The target is a putative endodeoxyribonuclease from Citrobacter sp. Ca226.

Target sequence: MTEDKRGATVYRVVPVPKPRQTQRDRWAKRPIVLRYRAYRDTIEALKIQIPDGGAWIIFIVPMPASWSGKKKERHDGKPHQQRPDLDNYLKGFLDAIRRIDDSRVWDIHPTKLWGHKGQIIIYRDKNK

Starting minibinder: NLESMVREFMSVPQGRRALRRYARQQGRDPAVLLREFRQSANAFMTFLLQVERAEEEEGEAAAQ

Folding the sequences together gives this model.
């Protein structure tokens, strides 16, 4: 079975937070600007839809390459409690899916966790 | 367009230097990494994320 009965969908895309407005313009070759452009193109192409309420969106953020193997082992699957902020990850994601009727979204449960590879996992809550 | 974004990043010295640093850290060949980036948006975005982190670490160390 390729489909999760709980409604979970796994997208193998590194989550990218929405960059601050001041990081644009003459900085088009900066990592954050290029990363966000690639992200928007990737997410838009996936045609992701979320319900008006109850979505659980898990951002799996790749662990720093500078961390030792032991440090990575300790953090794998654990809460990501550093910058960038969770609201910026959510904002970047919602921008990238280009939902026309964003005002109808009344309930979202965003989470950010560490992982080895970037992923976005979406559970669509059937209870509400 | 993924190929054009990879080319754009590598068109400046900072981008080429960042690739060499990342490749050294990973113990990998920069040419192999570039091929990977042209074929995988996820690989390219992961690379750019680690470049951004390394730059932040350098900035914090310099401020200390």
């Amino acid at each position: 079975m390729t489909e999760d009965k709980r409604g979970a969908t796994v997208y193998r895309v590194v989550p990218v937070p929405k960059p601050r407005q001041t990081q644009r313009d003459r900085w088009a070759k900066r990592p954050i600007v290029l990363r966000y452009r690639a992200y928007r193109d990737t997410i838009e192409a996936l045609k992701i839809q979320i319900p008006d309420g109850g979505a659980w969106i898990i951002f799996i953020v790749p662990m720093p390459a500078s961390w030792s193997g032991k440090k990575k082992e300790r953090h794998d699957g654990k809460p990501h409690q550093q910058r960038p902020d969770l609201d910026n990850y959510l904002k970047g994601f919602l921008d990238a899916i280009r939902r026309i009727d964003d005002s109808r979204v009344w309930d979202i449960h965003p989470t950010k966790l560490w992982g080895h590879k970037g992923q976005i996992i979406i559970y669509r809550d059937k209870n509400k | 367009n993924l190929e054009s974004m990879v080319r754009e990043f590598m068109s400046v010295p900072q981008g080429r230097r960042a690739l060499r640093r990342y490749a050294r850290q990973q113990g990998r060949d920069p040419a192999v990494l570039l091929r990977e980036f042209r074929q995988s948006a996820n690989a390219f975005m992961t690379f750019l994320l680690q470049v951004e982190r390394a730059e932040e670490e350098e900035g914090e160390a310099a401020a200390q």

All structures and effects described here are a model's predictions and have not been verified by experiment.

Q: The starting design is the current lead. Its Leu48, on helix 4, rests against target Pro31, Leu34 and Arg35. What does Leu48 to Tyr do?

A: The mutant is predicted to bind far more weakly and is discarded. It cannot be placed reliably on the target, perhaps because the aromatic ring is too bulky for the space leucine fills.

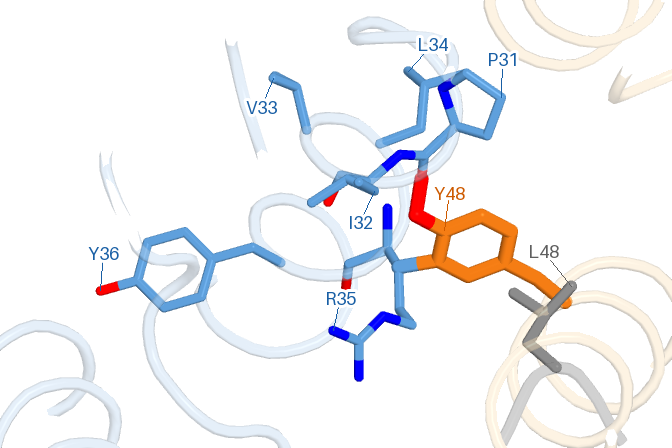
Leu48 to Tyr near target Pro31, Leu34 and Arg35, with the old side chain gray, the new one orange and target residues blue. Only one of the repeated predictions is pictured each time, with dashes for its possible hydrogen bonds; only those that persist from model to model count as bonds in the text.

Q: On binder helix 4, Arg53 hydrogen-bonds to the backbone of target Pro62 and lies against Pro64. How does Arg53 to Glu fare?

A: Predicted binding is reduced, so arginine stays. Glu53 makes no lasting contact, and binder Gln50 loses contacts along target Met63 to Ala65. A likely cause is that glutamate cannot donate a hydrogen bond to the proline's carbonyl.

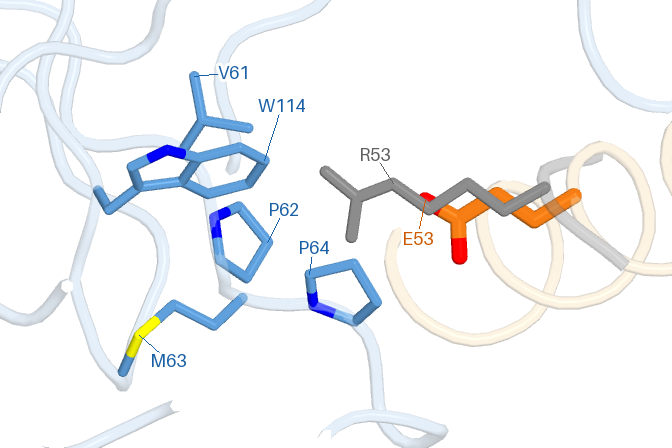
Arg53 to Glu beside target Pro62, Met63 and Pro64.

Q: Farther along helix 4, binder Glu57 hydrogen-bonds to target Ser66. What follows from Glu57 to Arg?

A: The mutation is predicted to be neutral and is not kept. Arginine also bonds to Ser66, whose hydroxyl can donate or accept, which may explain why either charge serves.

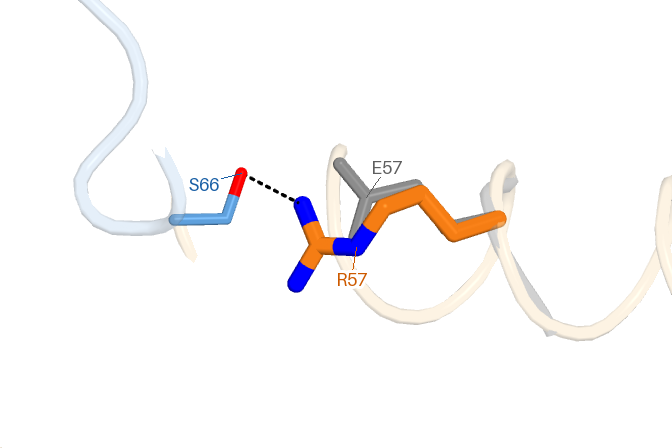
Glu57 to Arg beside target Ser66.

Q: What happens with Arg53 to Ala, which shortens the binder side chain that meets target Pro62 and Pro64?

A: It is predicted to diminish binding, and the current lead stands. No dependable binding arrangement emerges. A methyl group presumably replaces neither arginine's hydrogen bond nor its packing.

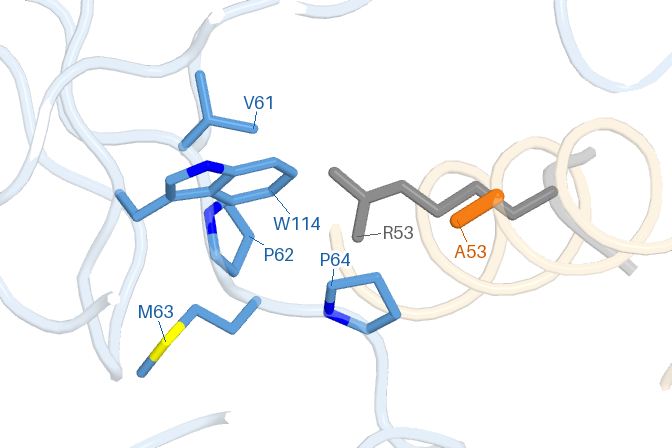
Arg53 to Ala near target Pro62 and Pro64.

Q: Arg53 to Leu puts a branched hydrocarbon beside the same target prolines. What is the effect?

A: The predicted effect is negative, so Arg53 remains. Leucine still touches Pro64 but makes no hydrogen bond to Pro62, suggesting that packing alone is not enough here.

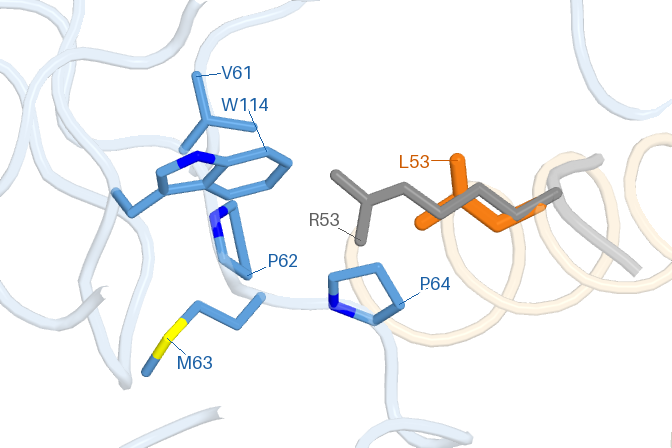
Arg53 to Leu near target Pro62 and Pro64.

Q: Phe9, on binder helix 1, sits against target Pro31 and Leu34. What does Phe9 to Asn do?

A: It is predicted to be strongly deleterious and is dropped. The mutant's position on the target becomes uncertain. A small polar amide is probably a poor substitute for a ring covering these nonpolar residues.

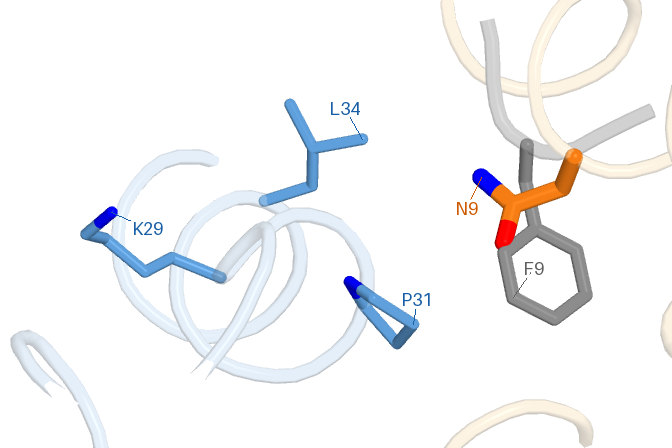
Phe9 to Asn with target Lys29, Pro31 and Leu34.

Q: Gln50, on binder helix 4, hydrogen-bonds to the target backbone at Met63 and Ala65 and touches Pro64 and Ala65. How does Gln50 to Glu compare?

A: This mutant is predicted to bind more tightly and becomes the current lead. Glu50 keeps only the bond and packing with Ala65, so the contacts do not explain the gain. Possibly a carboxylate accepts the backbone hydrogen bond more strongly.

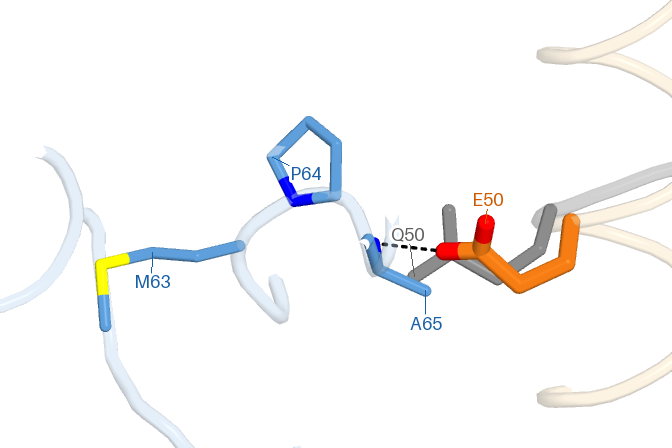
Gln50 to Glu beside target Met63, Pro64 and Ala65.

Q: Glu8, on binder helix 1, forms a salt bridge with target Arg37, while binder Glu50 bonds to target Ala65. What comes of pairing Glu8 to Leu with Glu50 to Met?

A: Predicted binding is greatly reduced, and both glutamates stay. Leu8 only grazes target Leu34, and Met50 scarcely reaches Pro62, Met63 and Ala65. Losing the polar interactions is the likely cost, though neither mutation can be singled out.

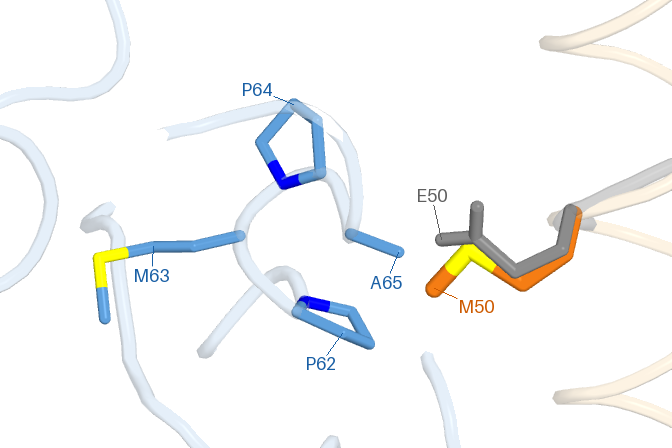
Glu50 to Met near target Pro62, Met63 and Ala65.

Q: Binder Met5, on helix 1, contacts target Leu34, Arg37 and Ala38. Binder Met45, on helix 4, contacts target Arg35, Ala38 and Tyr39. What about Met5 to Ala with Met45 to Asp?

A: The pair is predicted to diminish binding sharply and is rejected. The model finds no trustworthy placement. Both mutations remove nonpolar surface from against the target's helix, and one adds a charge, so either or both could be responsible.

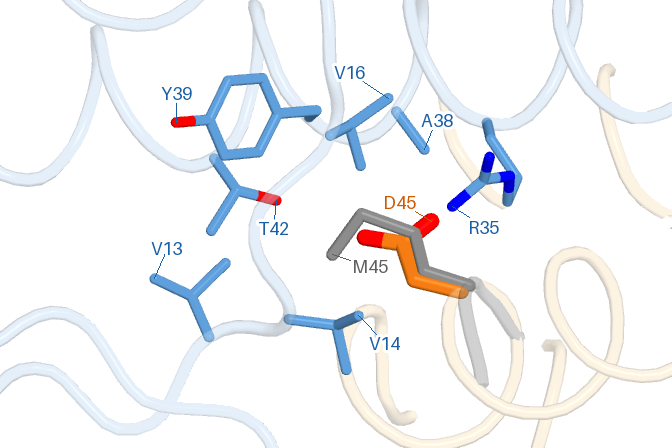
Met45 to Asp, with the mutant laid onto the earlier design's pose, near target Arg35, Ala38 and Tyr39.

Q: Binder Arg53 still bonds to the backbone of target Pro62 and leans on Pro64. What does Arg53 to Tyr do?

A: It is predicted to be beneficial and joins Glu50 in the current lead. Tyrosine keeps both interactions, although binder Val51 loses touch with target Pro31. Unlike Glu, Ala or Leu, its side chain can donate a hydrogen bond, and its rigid ring may suit proline better than flexible arginine does.

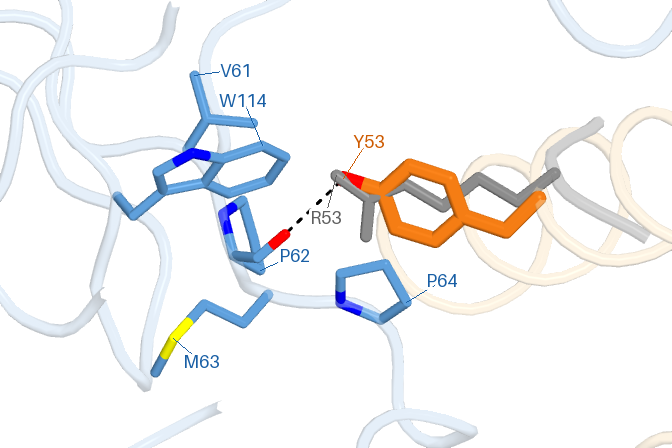
Arg53 to Tyr beside target Pro62, Pro64 and Trp114.

Q: In the current lead, Met45 lies against target Ala38 and Tyr39. How does Met45 to Gln fare?

A: The predicted effect is strongly negative, so methionine stays. Gln45 touches target Val14 and Arg35 and hydrogen-bonds to the latter's side chain and backbone, while binder Asn42 loses contact with target Val13. The new bonds may not repay the cost of burying an amide and giving up methionine's packing.

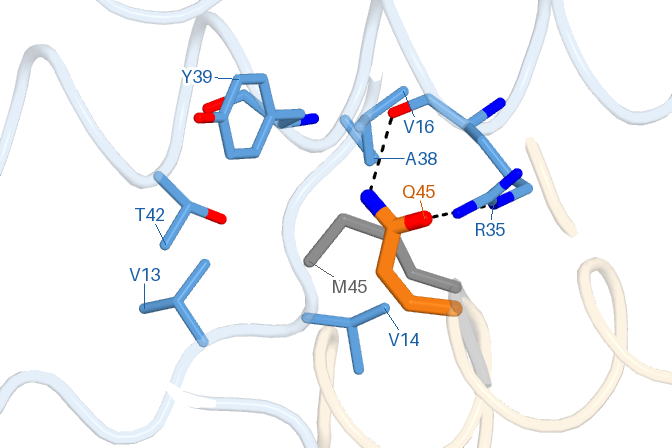
Met45 to Gln among target Val14, Arg35, Ala38 and Tyr39.

Q: Asn42, on binder helix 4, touches target Val13 and hydrogen-bonds to the backbone of Val14. What follows from Asn42 to Glu?

A: Predicted binding is essentially unchanged, and Asn42 is retained. Glu42 has no stable partner, and binder Met5 and Met45 lose target Arg37 and Tyr39, respectively. Binder Glu52 gains packing against target Arg35, but the contacts do not clearly explain the tolerance.

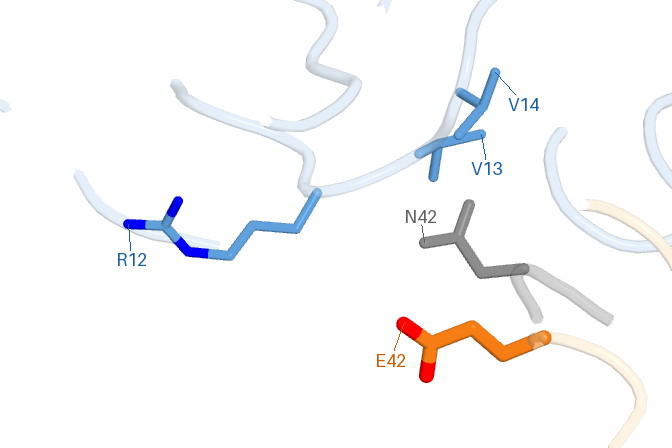
Asn42 to Glu near target Arg12, Val13 and Val14.

Q: Binder Met5 covers target Leu34, Arg37 and Ala38. What is the effect of Met5 to Trp?

A: It is predicted to be neutral and is not carried forward. Tryptophan keeps those contacts and also reaches target Asp41. The site seems to have room for a larger side chain without rewarding it.

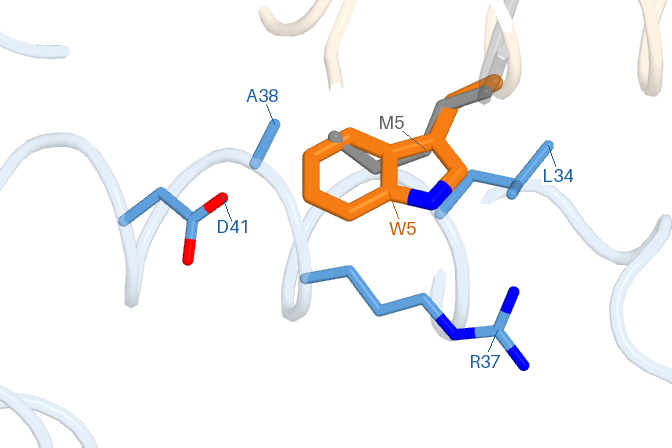
Met5 to Trp with target Leu34, Arg37, Ala38 and Asp41.

Q: Ala41, on binder helix 4, just brushes target Thr42. How does Ala41 to Ile compare?

A: The mutant is predicted to bind more weakly, so alanine stays. Ile41 meets target Ala38 and binder Glu52 gains packing against target Arg35, but binder Asn42 loses its hold on target Val13 and Val14. The added bulk may nudge this part of the helix out of place.

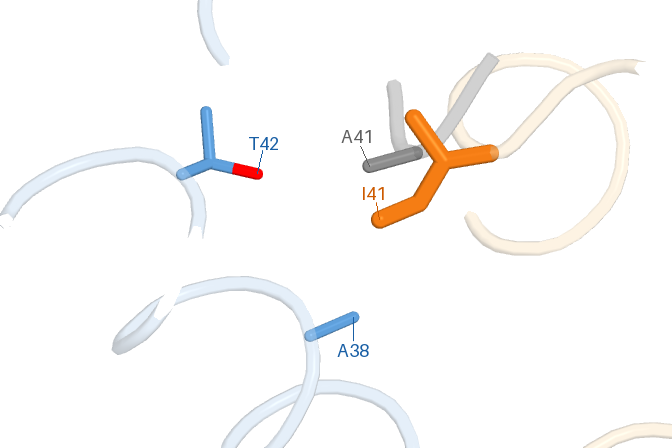
Ala41 to Ile near target Ala38 and Thr42.

Q: On helix 4, binder Glu52 touches target Pro31 and Ile32, bonds to the Ile32 backbone and forms a salt bridge with Arg35. Binder Glu55 hardly reaches Pro31. What do Glu52 to Asp and Glu55 to Met do together?

A: They are predicted to boost binding, and both enter the current lead. Asp52 gives up Ile32 but keeps Pro31 and the salt bridge. Met55 settles against target Ala28 and Pro31, and binder Val51 regains Pro31. Fuller nonpolar cover of this proline may help, though neither mutation is tested alone.

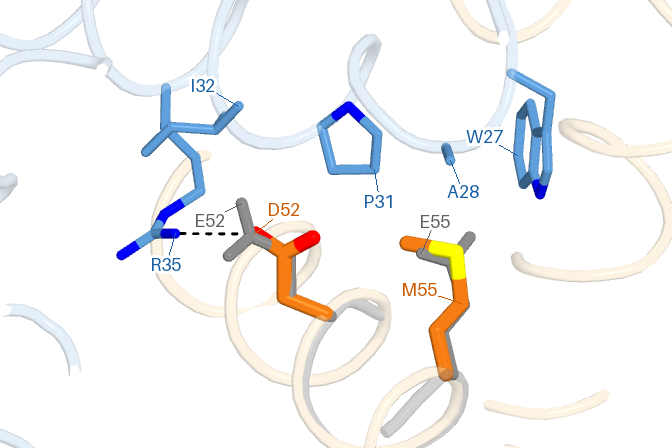
Glu52 to Asp and Glu55 to Met near target Ala28, Pro31, Ile32 and Arg35.

Q: Binder Glu8 now pairs with target Arg37 and bonds through its own backbone to Arg30. Binder Phe9 contacts target Trp27, Arg30 and Leu34. What about Glu8 to Gln with Phe9 to His?

A: Predicted binding is much reduced, and neither is kept. The binder shifts, Gln8 has no persistent contact, and His9 touches and hydrogen-bonds to Trp27. Binder Val51 and Asp52 lose target Pro31, and Met45 replaces Leu49 against target Arg35. The missing salt bridge, the more polar ring or both may be to blame.

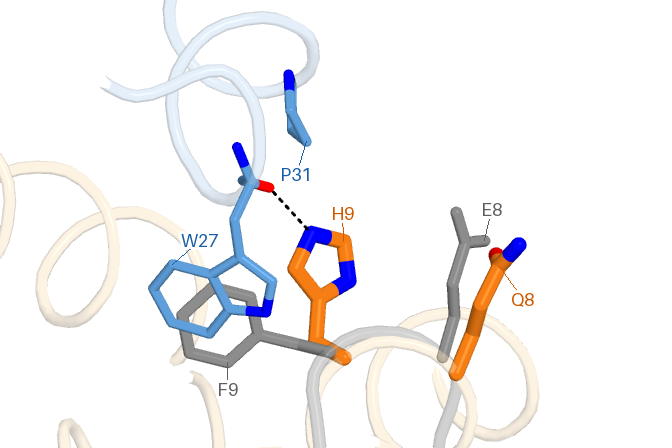
Phe9 to His and Glu8 to Gln, with the old binder laid onto the new pose, near target Trp27 and Pro31.

Q: Binder Asn42 meets target Val13 and the backbone of Val14. What does Asn42 to Ser do?

A: It is predicted to be deleterious, so asparagine remains. Ser42 holds no steady contact, though binder Met45 picks up Val14. Serine may be too short, yet glutamate loses the same contacts without penalty, so their loss is not a full explanation.

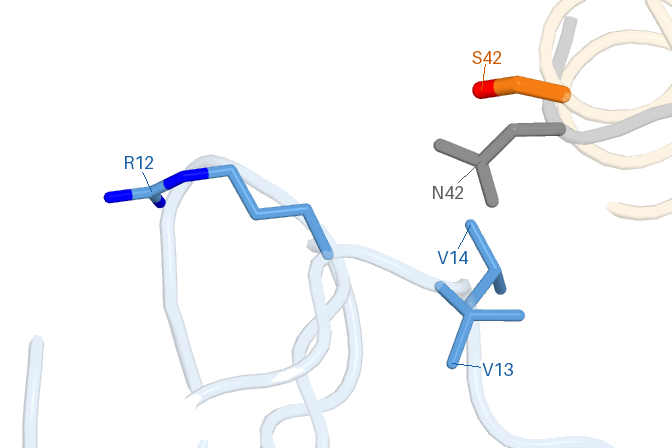
Asn42 to Ser near target Arg12, Val13 and Val14.

Q: Gln25, on binder helix 2, rests on target Ala65. How does Gln25 to Asn fare?

A: Predicted binding is about the same, and the current lead stands. The shorter amide no longer reliably reaches the target, suggesting that this contact contributes little.

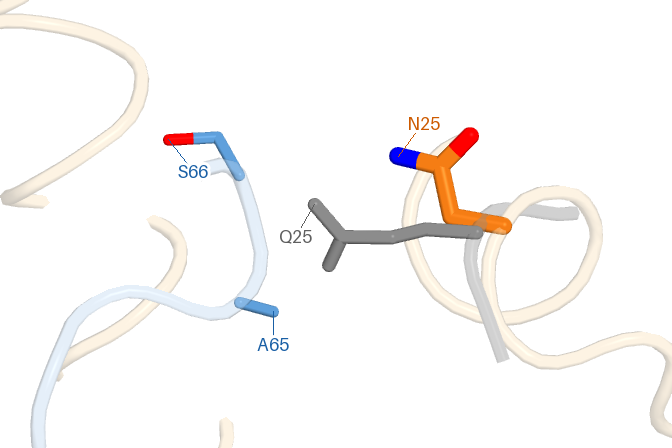
Gln25 to Asn near target Ala65 and Ser66.

Q: Binder Leu48 sits among target Pro31, Leu34 and Arg35, and binder Tyr53 engages target Pro62 and Pro64. What comes of Leu48 to Phe with Tyr53 to His?

A: The mutant is predicted to bind far more weakly and is set aside. No reliable complex emerges. Phenylalanine may crowd position 48, as tyrosine seems to, and histidine may fall short of Pro62, but their effects cannot be separated.

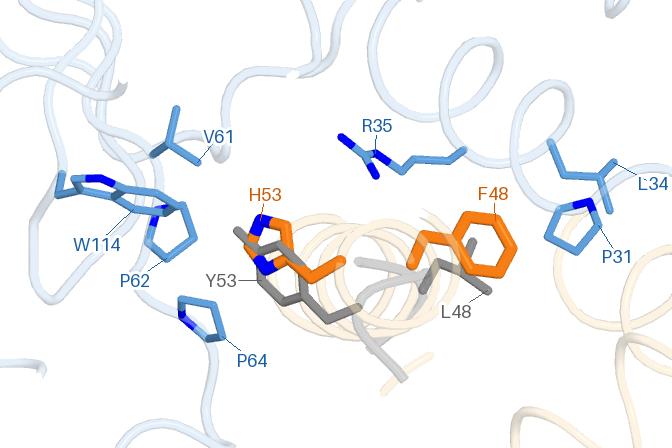
Leu48 to Phe and Tyr53 to His with target Pro31, Leu34, Arg35, Pro62 and Pro64.

The best design overall carries Gln50 to Glu, Glu52 to Asp, Arg53 to Tyr and Glu55 to Met, and is predicted to bind far more tightly than the starting design.

Final sequence: NLESMVREFMSVPQGRRALRRYARQQGRDPAVLLREFRQSANAFMTFLLEVDYAMEEEGEAAAQ

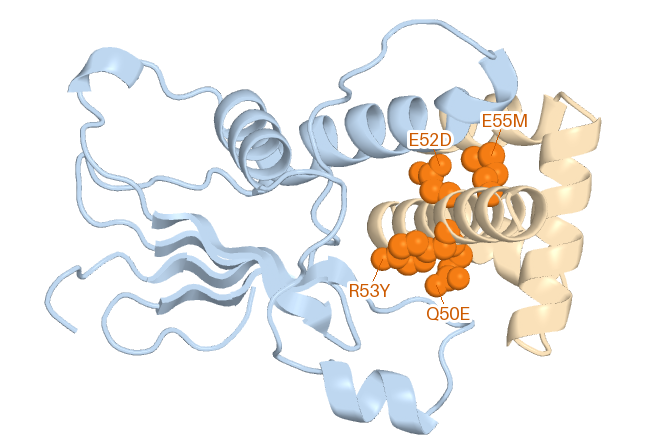
The whole final complex, with the target pale blue, the binder pale orange and side chains that differ from the start as orange spheres.

The predictions favor a binder that covers the target's Trp27 to Tyr39 stretch with nonpolar side chains: phenylalanine at binder position 9, methionine at 45, leucine at 48, and methionine or tryptophan at 5. Around these, the favored design has salt bridges from Glu8 to target Arg37 and from Asp52 to target Arg35, with Asp52 and Met55 supported only as a pair. At the target's Pro62 to Ala65 stretch, the predictions favor partners for the backbone: an acceptor, glutamate, at binder position 50, and a donor that also packs, tyrosine, at 53.

Binder positions 25 and 57 tolerate the mutations tried, and 42 accepts glutamate but not serine. The predictions argue against polar residues at 9 and 45, aromatic rings at 48, isoleucine's bulk at 41, side chains that cannot donate a hydrogen bond at 53, and replacing the glutamates at both 8 and 50 with nonpolar residues.